# Mutating a nanobody against a DUF4254 protein

The target is a DUF4254 domain-containing protein from Actinoplanes.

Target sequence: MVRQANTNVLEAAWRDRAGFCGVEVLDQPAGSIDLAQRAHLRAVAVRIKIAHDLLVAFADEYAPFPGELVAAQTRELVAVRILLQRYGAGDPGTGVEPRLVTEAETRHDFERLRARGRASRSAALRVVAETLREMVEFLEPVLPGLTAPDVRNVYLQLCVTSLRQLRVVQAWSARR

Starting nanobody, numbered sequentially along its chain: EVQLVESGGGLVQAGGSLRLSCVASGITISKNSMAWYRQPPGNERDWVATILRSMTVYADSVKGRFTVSRDNAKNTLYLQMNSLEPEDTATYYCWDWYRNIWGQGTLVTVSS

Folding the sequences together gives this model.
Amino acid sequence: MVRQANTNVLEAAWRDRAGFCGVEVLDQPAGSIDLAQRAHLRAVAVRIKIAHDLLVAFADEYAPFPGELVAAQTRELVAVRILLQRYGAGDPGTGVEPRLVTEAETRHDFERLRARGRASRSAALRVVAETLREMVEFLEPVLPGLTAPDVRNVYLQLCVTSLRQLRVVQAWSARR
Amino acid sequence: EVQLVESGGGLVQAGGSLRLSCVASGITISKNSMAWYRQPPGNERDWVATILRSMTVYADSVKGRFTVSRDNAKNTLYLQMNSLEPEDTATYYCWDWYRNIWGQGTLVTVSS
Repeated sequence: MVRQANTNVLEAAWRDRAGFCGVEVLDQPAGSIDLAQRAHLRAVAVRIKIAHDLLVAFADEYAPFPGELVAAQTRELVAVRILLQRYGAGDPGTGVEPRLVTEAETRHDFERLRARGRASRSAALRVVAETLREMVEFLEPVLPGLTAPDVRNVYLQLCVTSLRQLRVVQAWSARR
Repeated sequence: EVQLVESGGGLVQAGGSLRLSCVASGITISKNSMAWYRQPPGNERDWVATILRSMTVYADSVKGRFTVSRDNAKNTLYLQMNSLEPEDTATYYCWDWYRNIWGQGTLVTVSS
């Protein structure tokens, strides 16, 4: 069965290394991050949330779909949200910053990407692949200046995990 | 046409070293993230290392023993493998994730 064969290949590839886990973030010491790095960290959380919600929507619409990626994205989101809390970056606690603009932009990006994926299961897989590729492209430029050990480790693991997930998605695409 | 060609595999005794090469044509290796994967006999491909533009991340099983480097002038990615163990026996592949291009692989056999 194509689904069973895809599941075996994808599961093995995804399970290859130490899994991405929110609890492991707690094992790394905190450091210092500047305002730009704080903003970047918030943007990472938004990107993971969009990818997560796309996977949930496409898995519901196109079964079978690589559903194991939902769990991976959930672990990533948990880890980044722990960092946001640790650095006070997710919610400034003042209530003065306009959340509506950020949330509206997030919904717009999600809806645009979901619409592209409605064309077909193949289009949905390509949309997911693009979000994974764009995550690596988003993370790479800031790595050299990122000295906080916990944030740096999470960013490195996000790069590794995104590329592993990309391999999974591409294997699913090849099985037409 | 874009191609990746691995070489440098062979038979080596445990504790030995090998250096693998991945020569790229049709793309510029220095501008892209790359990866090394391996496929042990009868098993699925396992991640070995991810080569980002500014740094490399290794699988725990090879950390400290394997080192990746690039030679941009030769458009070549290297995998230096030291302190080899029988568990390192596999066909080794390089991967350009951006274009989803794999080499054909090079076999490494580590005898005990």

All structures and binding effects here are computed predictions from modelled interfaces, not measurements.

## 1. N100D

Q: The starting nanobody has no reliable placement on the target, so the contacts of its CDR3 residue N100 are unknown. What does N100D do?

A: It is predicted to impair binding. Turning the amide into an acid leaves the placement uncertain, and no contact explains the loss.

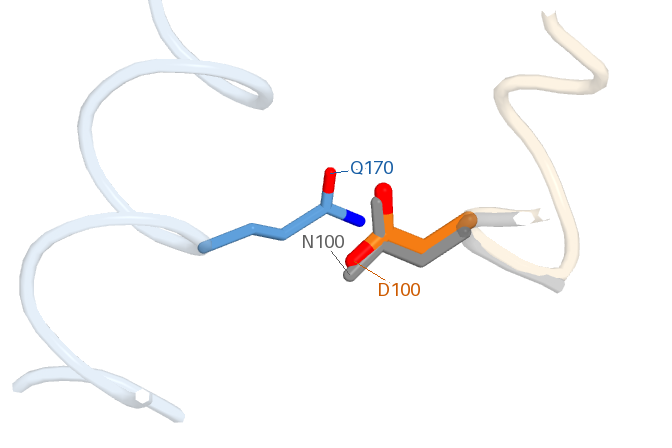
N100D near target Q170, with the old side chain in gray, the new one in orange and the target in blue. Here and below, any dashes link polar atoms that lie close in one sampled model; only those that persist from model to model count as bonds in the text.

## 2. Y98N

Q: Binder Y98, also in CDR3, likewise has no known partners. How does Y98N, which trades its ring for a small amide, fare?

A: This variant is predicted to bind worse. It too lacks a dependable pose, so the cause is unclear.

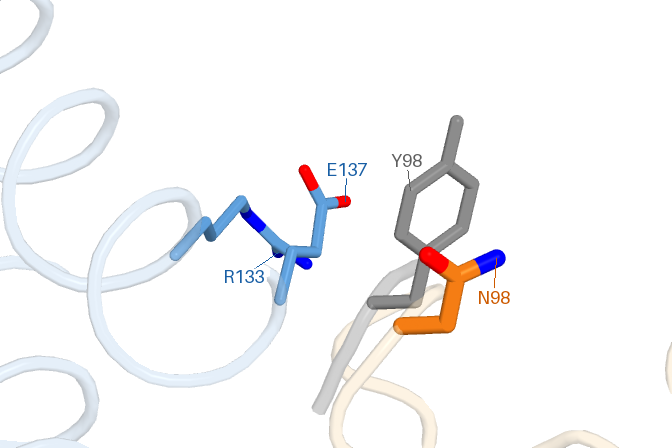
Y98N beside target R133 and E137.

## 3. L52E

Q: L52E puts a negative charge in place of a CDR2 leucine whose contacts are unresolved. What follows?

A: The result is a predicted loss, again without trustworthy contacts to explain it. The starting sequence remains the working design.

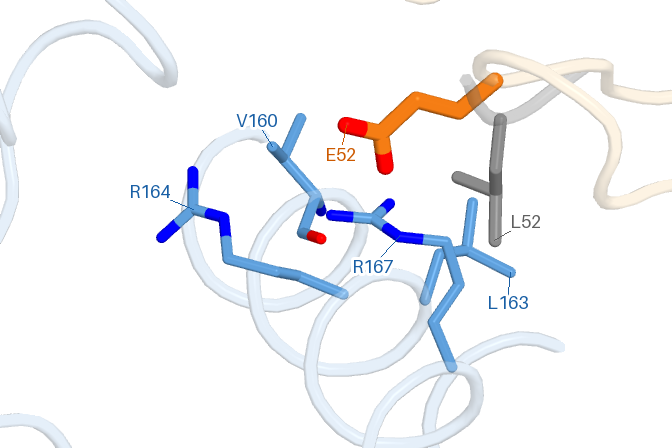
L52E with target V160, L163, R164 and R167, the old binder overlaid on the new pose.

## 4. Y98R

Q: With the partners of binder Y98 still unknown, what happens when Y98R introduces a long, positively charged side chain?

A: The mutation is predicted to improve binding and enters the working design. The nanobody now takes a defined pose, with its R98 forming a salt bridge to target E137. Pairing with this acidic spot on a helix probably helps hold it in place.

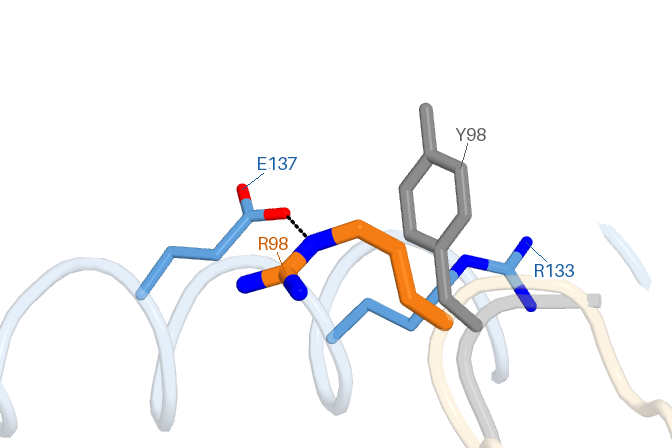
Y98R beside target R133 and E137.

## 5. I29V + K31T

Q: Neither I29 nor K31, in the binder's CDR1, touches the target consistently. What comes of I29V + K31T, which shortens both and removes a charge?

A: The pair brings a predicted gain, and both mutations are carried forward. Neither new residue makes a lasting target contact, so direct interactions do not explain the result, and neither can be credited alone.

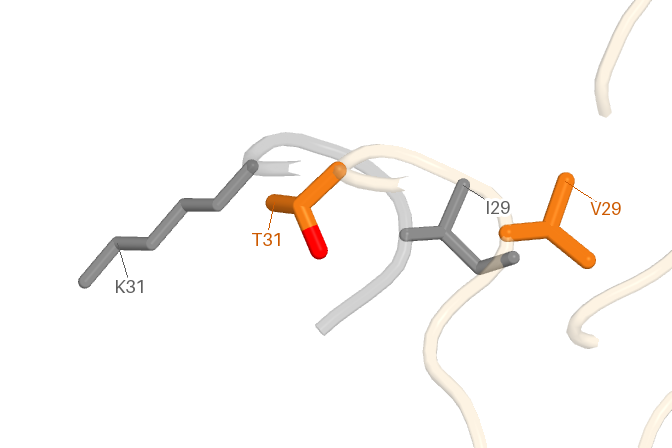
I29V + K31T, with no target residue near enough to draw.

## 6. R98N

Q: Binder R98 now forms salt bridges with target E137 and E140. How does the design respond to R98N?

A: It is predicted to bind far worse, and its placement becomes uncertain again. Asparagine is neutral, like the original tyrosine, which suggests that this position depends on positive charge within reach of the glutamates. R98 stays.

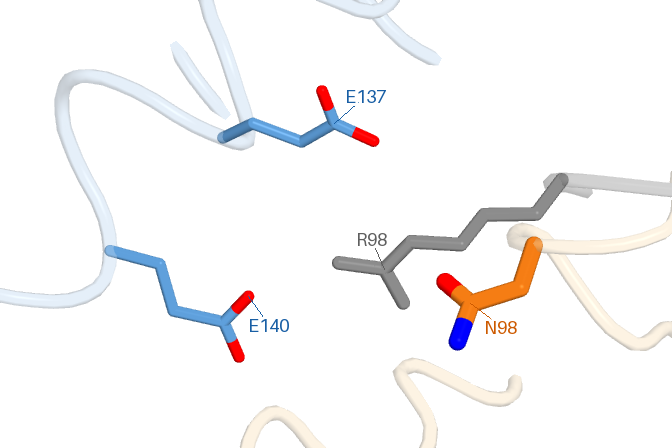
R98N with target E137 and E140, the variant overlaid on the earlier design's pose.

## 7. W97Y

Q: In CDR3, binder W97 rests against target R133, V136, L163 and L166. What is the effect of W97Y, a swap to a smaller aromatic?

A: The swap is predicted to impair binding. Tyrosine reaches the same residues, but neighboring binder R98 loses its salt bridge to target E140. The broader tryptophan may cover this largely hydrophobic patch better and help position the loop.

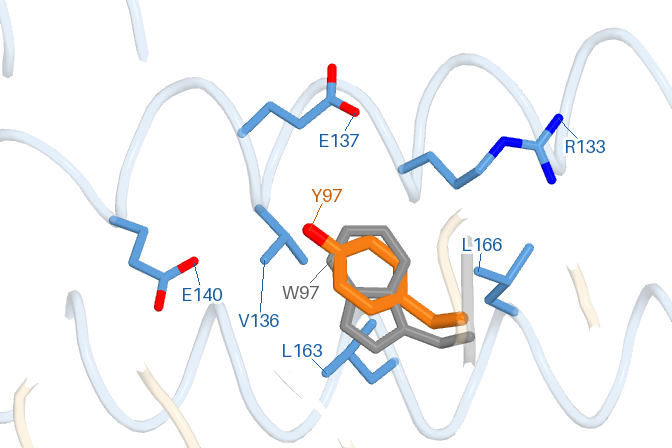
W97Y among target R133, V136, E137, E140, L163 and L166.

## 8. W97D

Q: The working design keeps W97 against target R133, V136, L163 and L166. What if W97D places a short acid there?

A: A large predicted loss follows, and the nanobody no longer settles into a reliable pose. Aspartate probably both gives up the ring's packing and brings a charge among nonpolar side chains, where shedding water is costly.

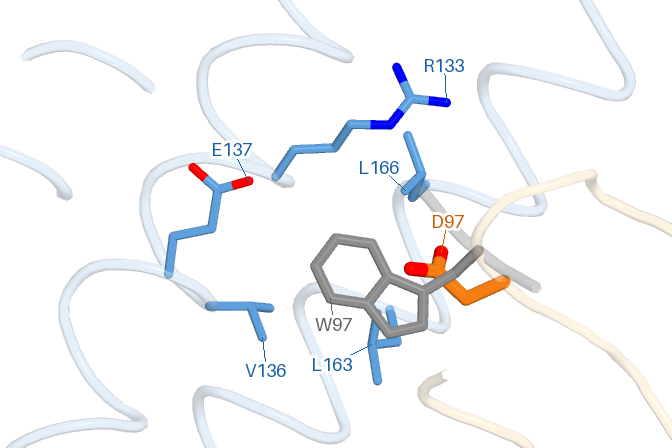
W97D among target R133, V136, E137, L163 and L166.

## 9. S54Y

Q: Binder S54, in CDR2, only grazes target P144. How does S54Y, which adds an aromatic ring, turn out?

A: The variant is predicted to bind worse. Tyrosine does lie against target P144, but the binder shifts and its R53 stops packing against target E140. The bulk seems to buy a local contact at the expense of the surrounding fit.

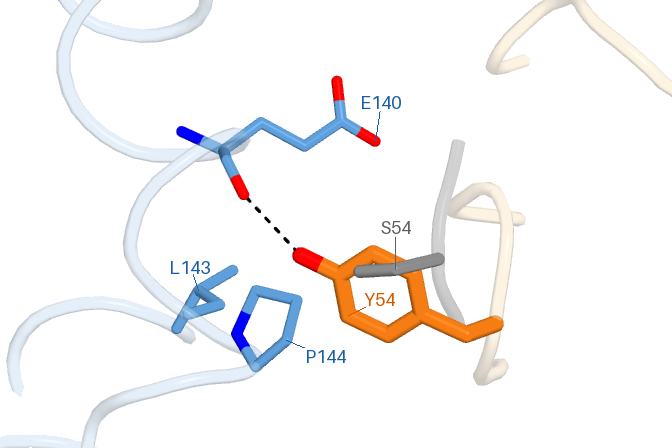
S54Y near target E140, L143 and P144.

## 10. T50Q + R53K

Q: In CDR2, binder T50 lightly brushes target V160 and L163. Binder R53 lies against target E140, making a salt bridge and a backbone hydrogen bond with it. What does T50Q + R53K do?

A: Together the mutations are predicted to impair binding severely, and no dependable pose remains. The longer, polar glutamine may suit its hydrophobic neighbors poorly, but this variant alone cannot divide the blame.

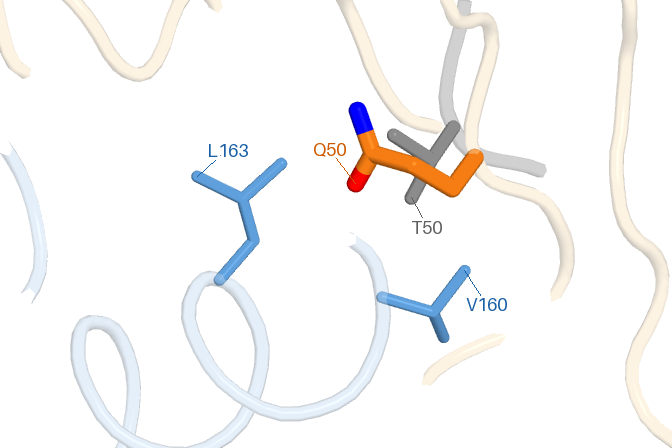
T50Q beside target V160 and L163.

## 11. R53K

Q: What about R53K alone, which keeps the positive charge at the binder position that engages target E140?

A: This is a predicted loss, though milder than the pair's. Lysine retains the packing and backbone hydrogen bond but loses the salt bridge, so arginine's reach and shape apparently matter beyond charge. The comparison also suggests that T50Q adds harm of its own. Neither mutation is kept.

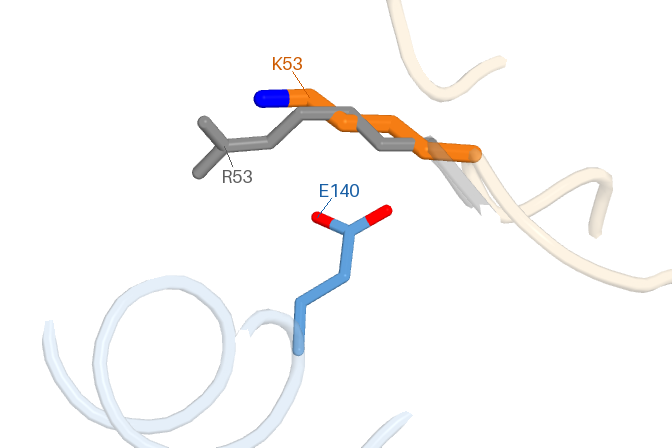
R53K beside target E140.

## 12. M55A

Q: Binder M55, in CDR2, sits against target L156. What happens when M55A cuts its side chain to a methyl group?

A: The variant is predicted to bind far better and becomes the working design. Alanine only skims target R152 and L156, so its own contacts do not explain the gain. Removing methionine may let the loop settle closer, consistent with binder S54 now resting more fully against target P144.

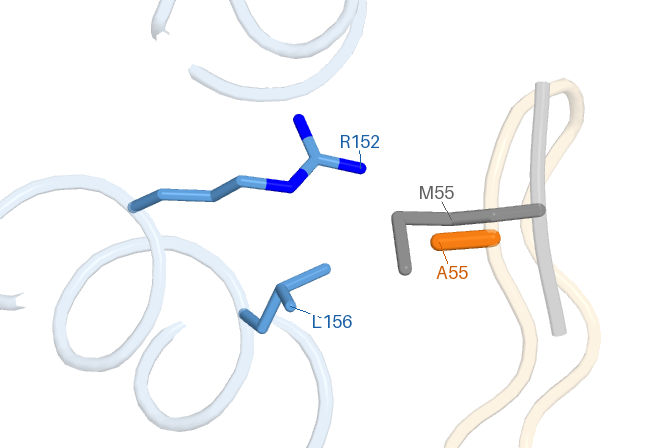
M55A near target R152 and L156.

## 13. S54T + R98S

Q: Binder S54 now leans on target P144, while binder R98 pairs with target E137. What is the result of S54T + R98S?

A: The predicted loss is large, and the pose becomes unreliable. Removing the salt bridge is a plausible cause, given R98N, but threonine's extra methyl group could contribute too. Neither mutation is tested alone.

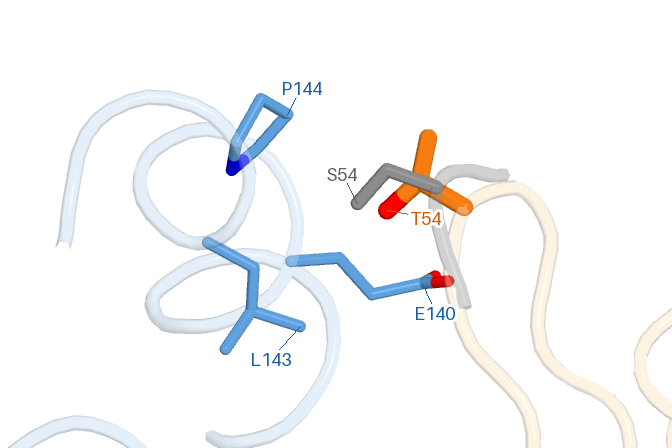
S54T near target E140, L143 and P144.

## 14. W95Q

Q: Binder W95, in CDR3, lies across target L163 and R167. How does W95Q, replacing the rings with a flexible amide, fare?

A: It is predicted to impair binding greatly. Glutamine holds no consistent contact with the target. It probably lacks the broad, flat face that lets tryptophan cover both a leucine and an arginine side chain.

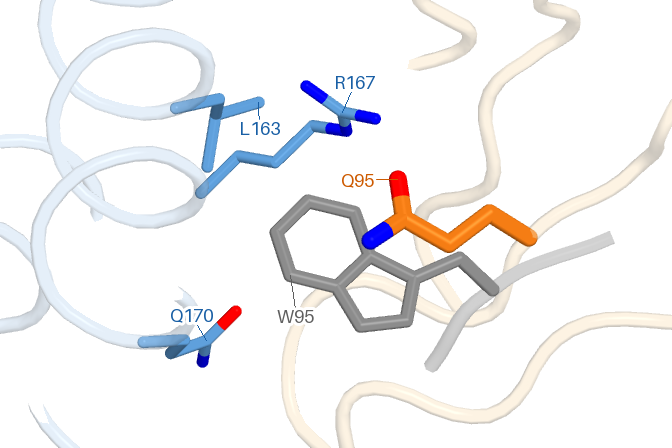
W95Q near target L163, R167 and Q170.

## 15. W97A

Q: Binder W97 still covers target R133, V136, L163 and L166. What does W97A, leaving a small nonpolar residue, do?

A: The design is predicted to bind worse. Alanine makes only glancing contact with target L163, L166 and Q170, and binder R98 loses its salt bridge to target E137. As with W97Y, this suggests that tryptophan both fills the patch and supports its neighbor.

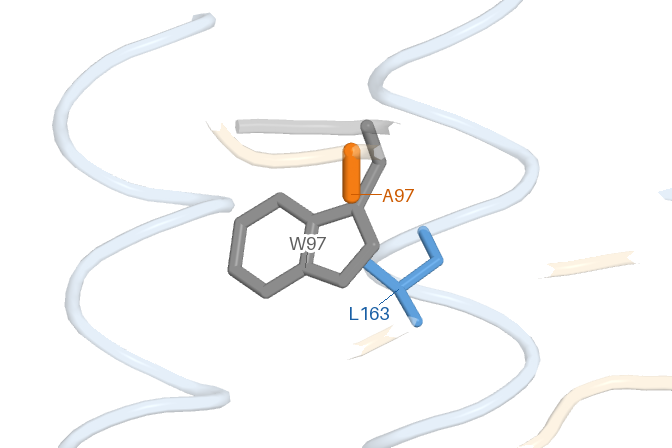
W97A with target L163, the old binder overlaid on the new pose.

## The final design and what this target wants

The best design carries I29V + K31T + M55A + Y98R. It is predicted to bind far better than the start, with a confidently modelled interface.

Final sequence: EVQLVESGGGLVQAGGSLRLSCVASGITVSTNSMAWYRQPPGNERDWVATILRSATVYADSVKGRFTVSRDNAKNTLYLQMNSLEPEDTATYYCWDWRRNIWGQGTLVTVSS

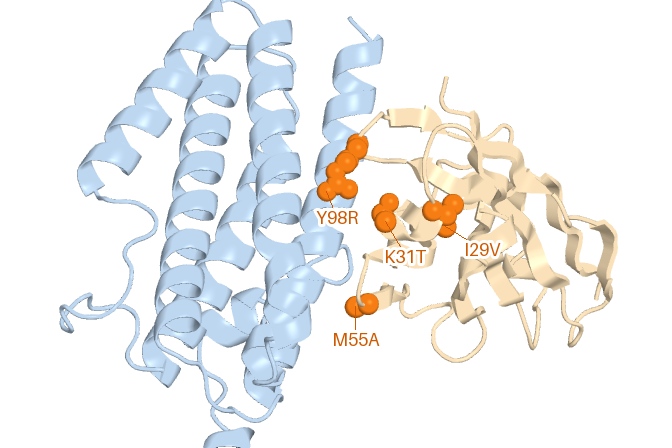
The whole final complex, with the target in pale blue, the binder in pale orange and side chains that differ from the start as orange spheres.

The predictions favor a binder that matches both the acidic and the hydrophobic parts of this helical site. For the acids, they favor arginine at binder positions 53 and 98, paired with target E140 and E137 respectively. For the surface around target L163, they favor tryptophan at binder positions 95 and 97, the former extending to target R167 and the latter to target R133, V136 and L166.

In CDR2, the favored residues are modest in size: T50 against target V160, L52 against target E140 and C159, S54 against target P144, and alanine at position 55. The binder's framework residues Y37, W47 and W102 add aromatic packing, though their importance is untested. In CDR1, V29 and T31 are favored as a pair, for reasons the contacts do not reveal.

The predictions argue against shrinking either CDR3 tryptophan, leaving binder position 98 neutral, substituting lysine at 53, placing bulky side chains at 54 or 55, or pairing that lysine with glutamine at 50. Acids at binder positions 52 and 100 are also disfavored, although they are tried only before a reliable pose emerges.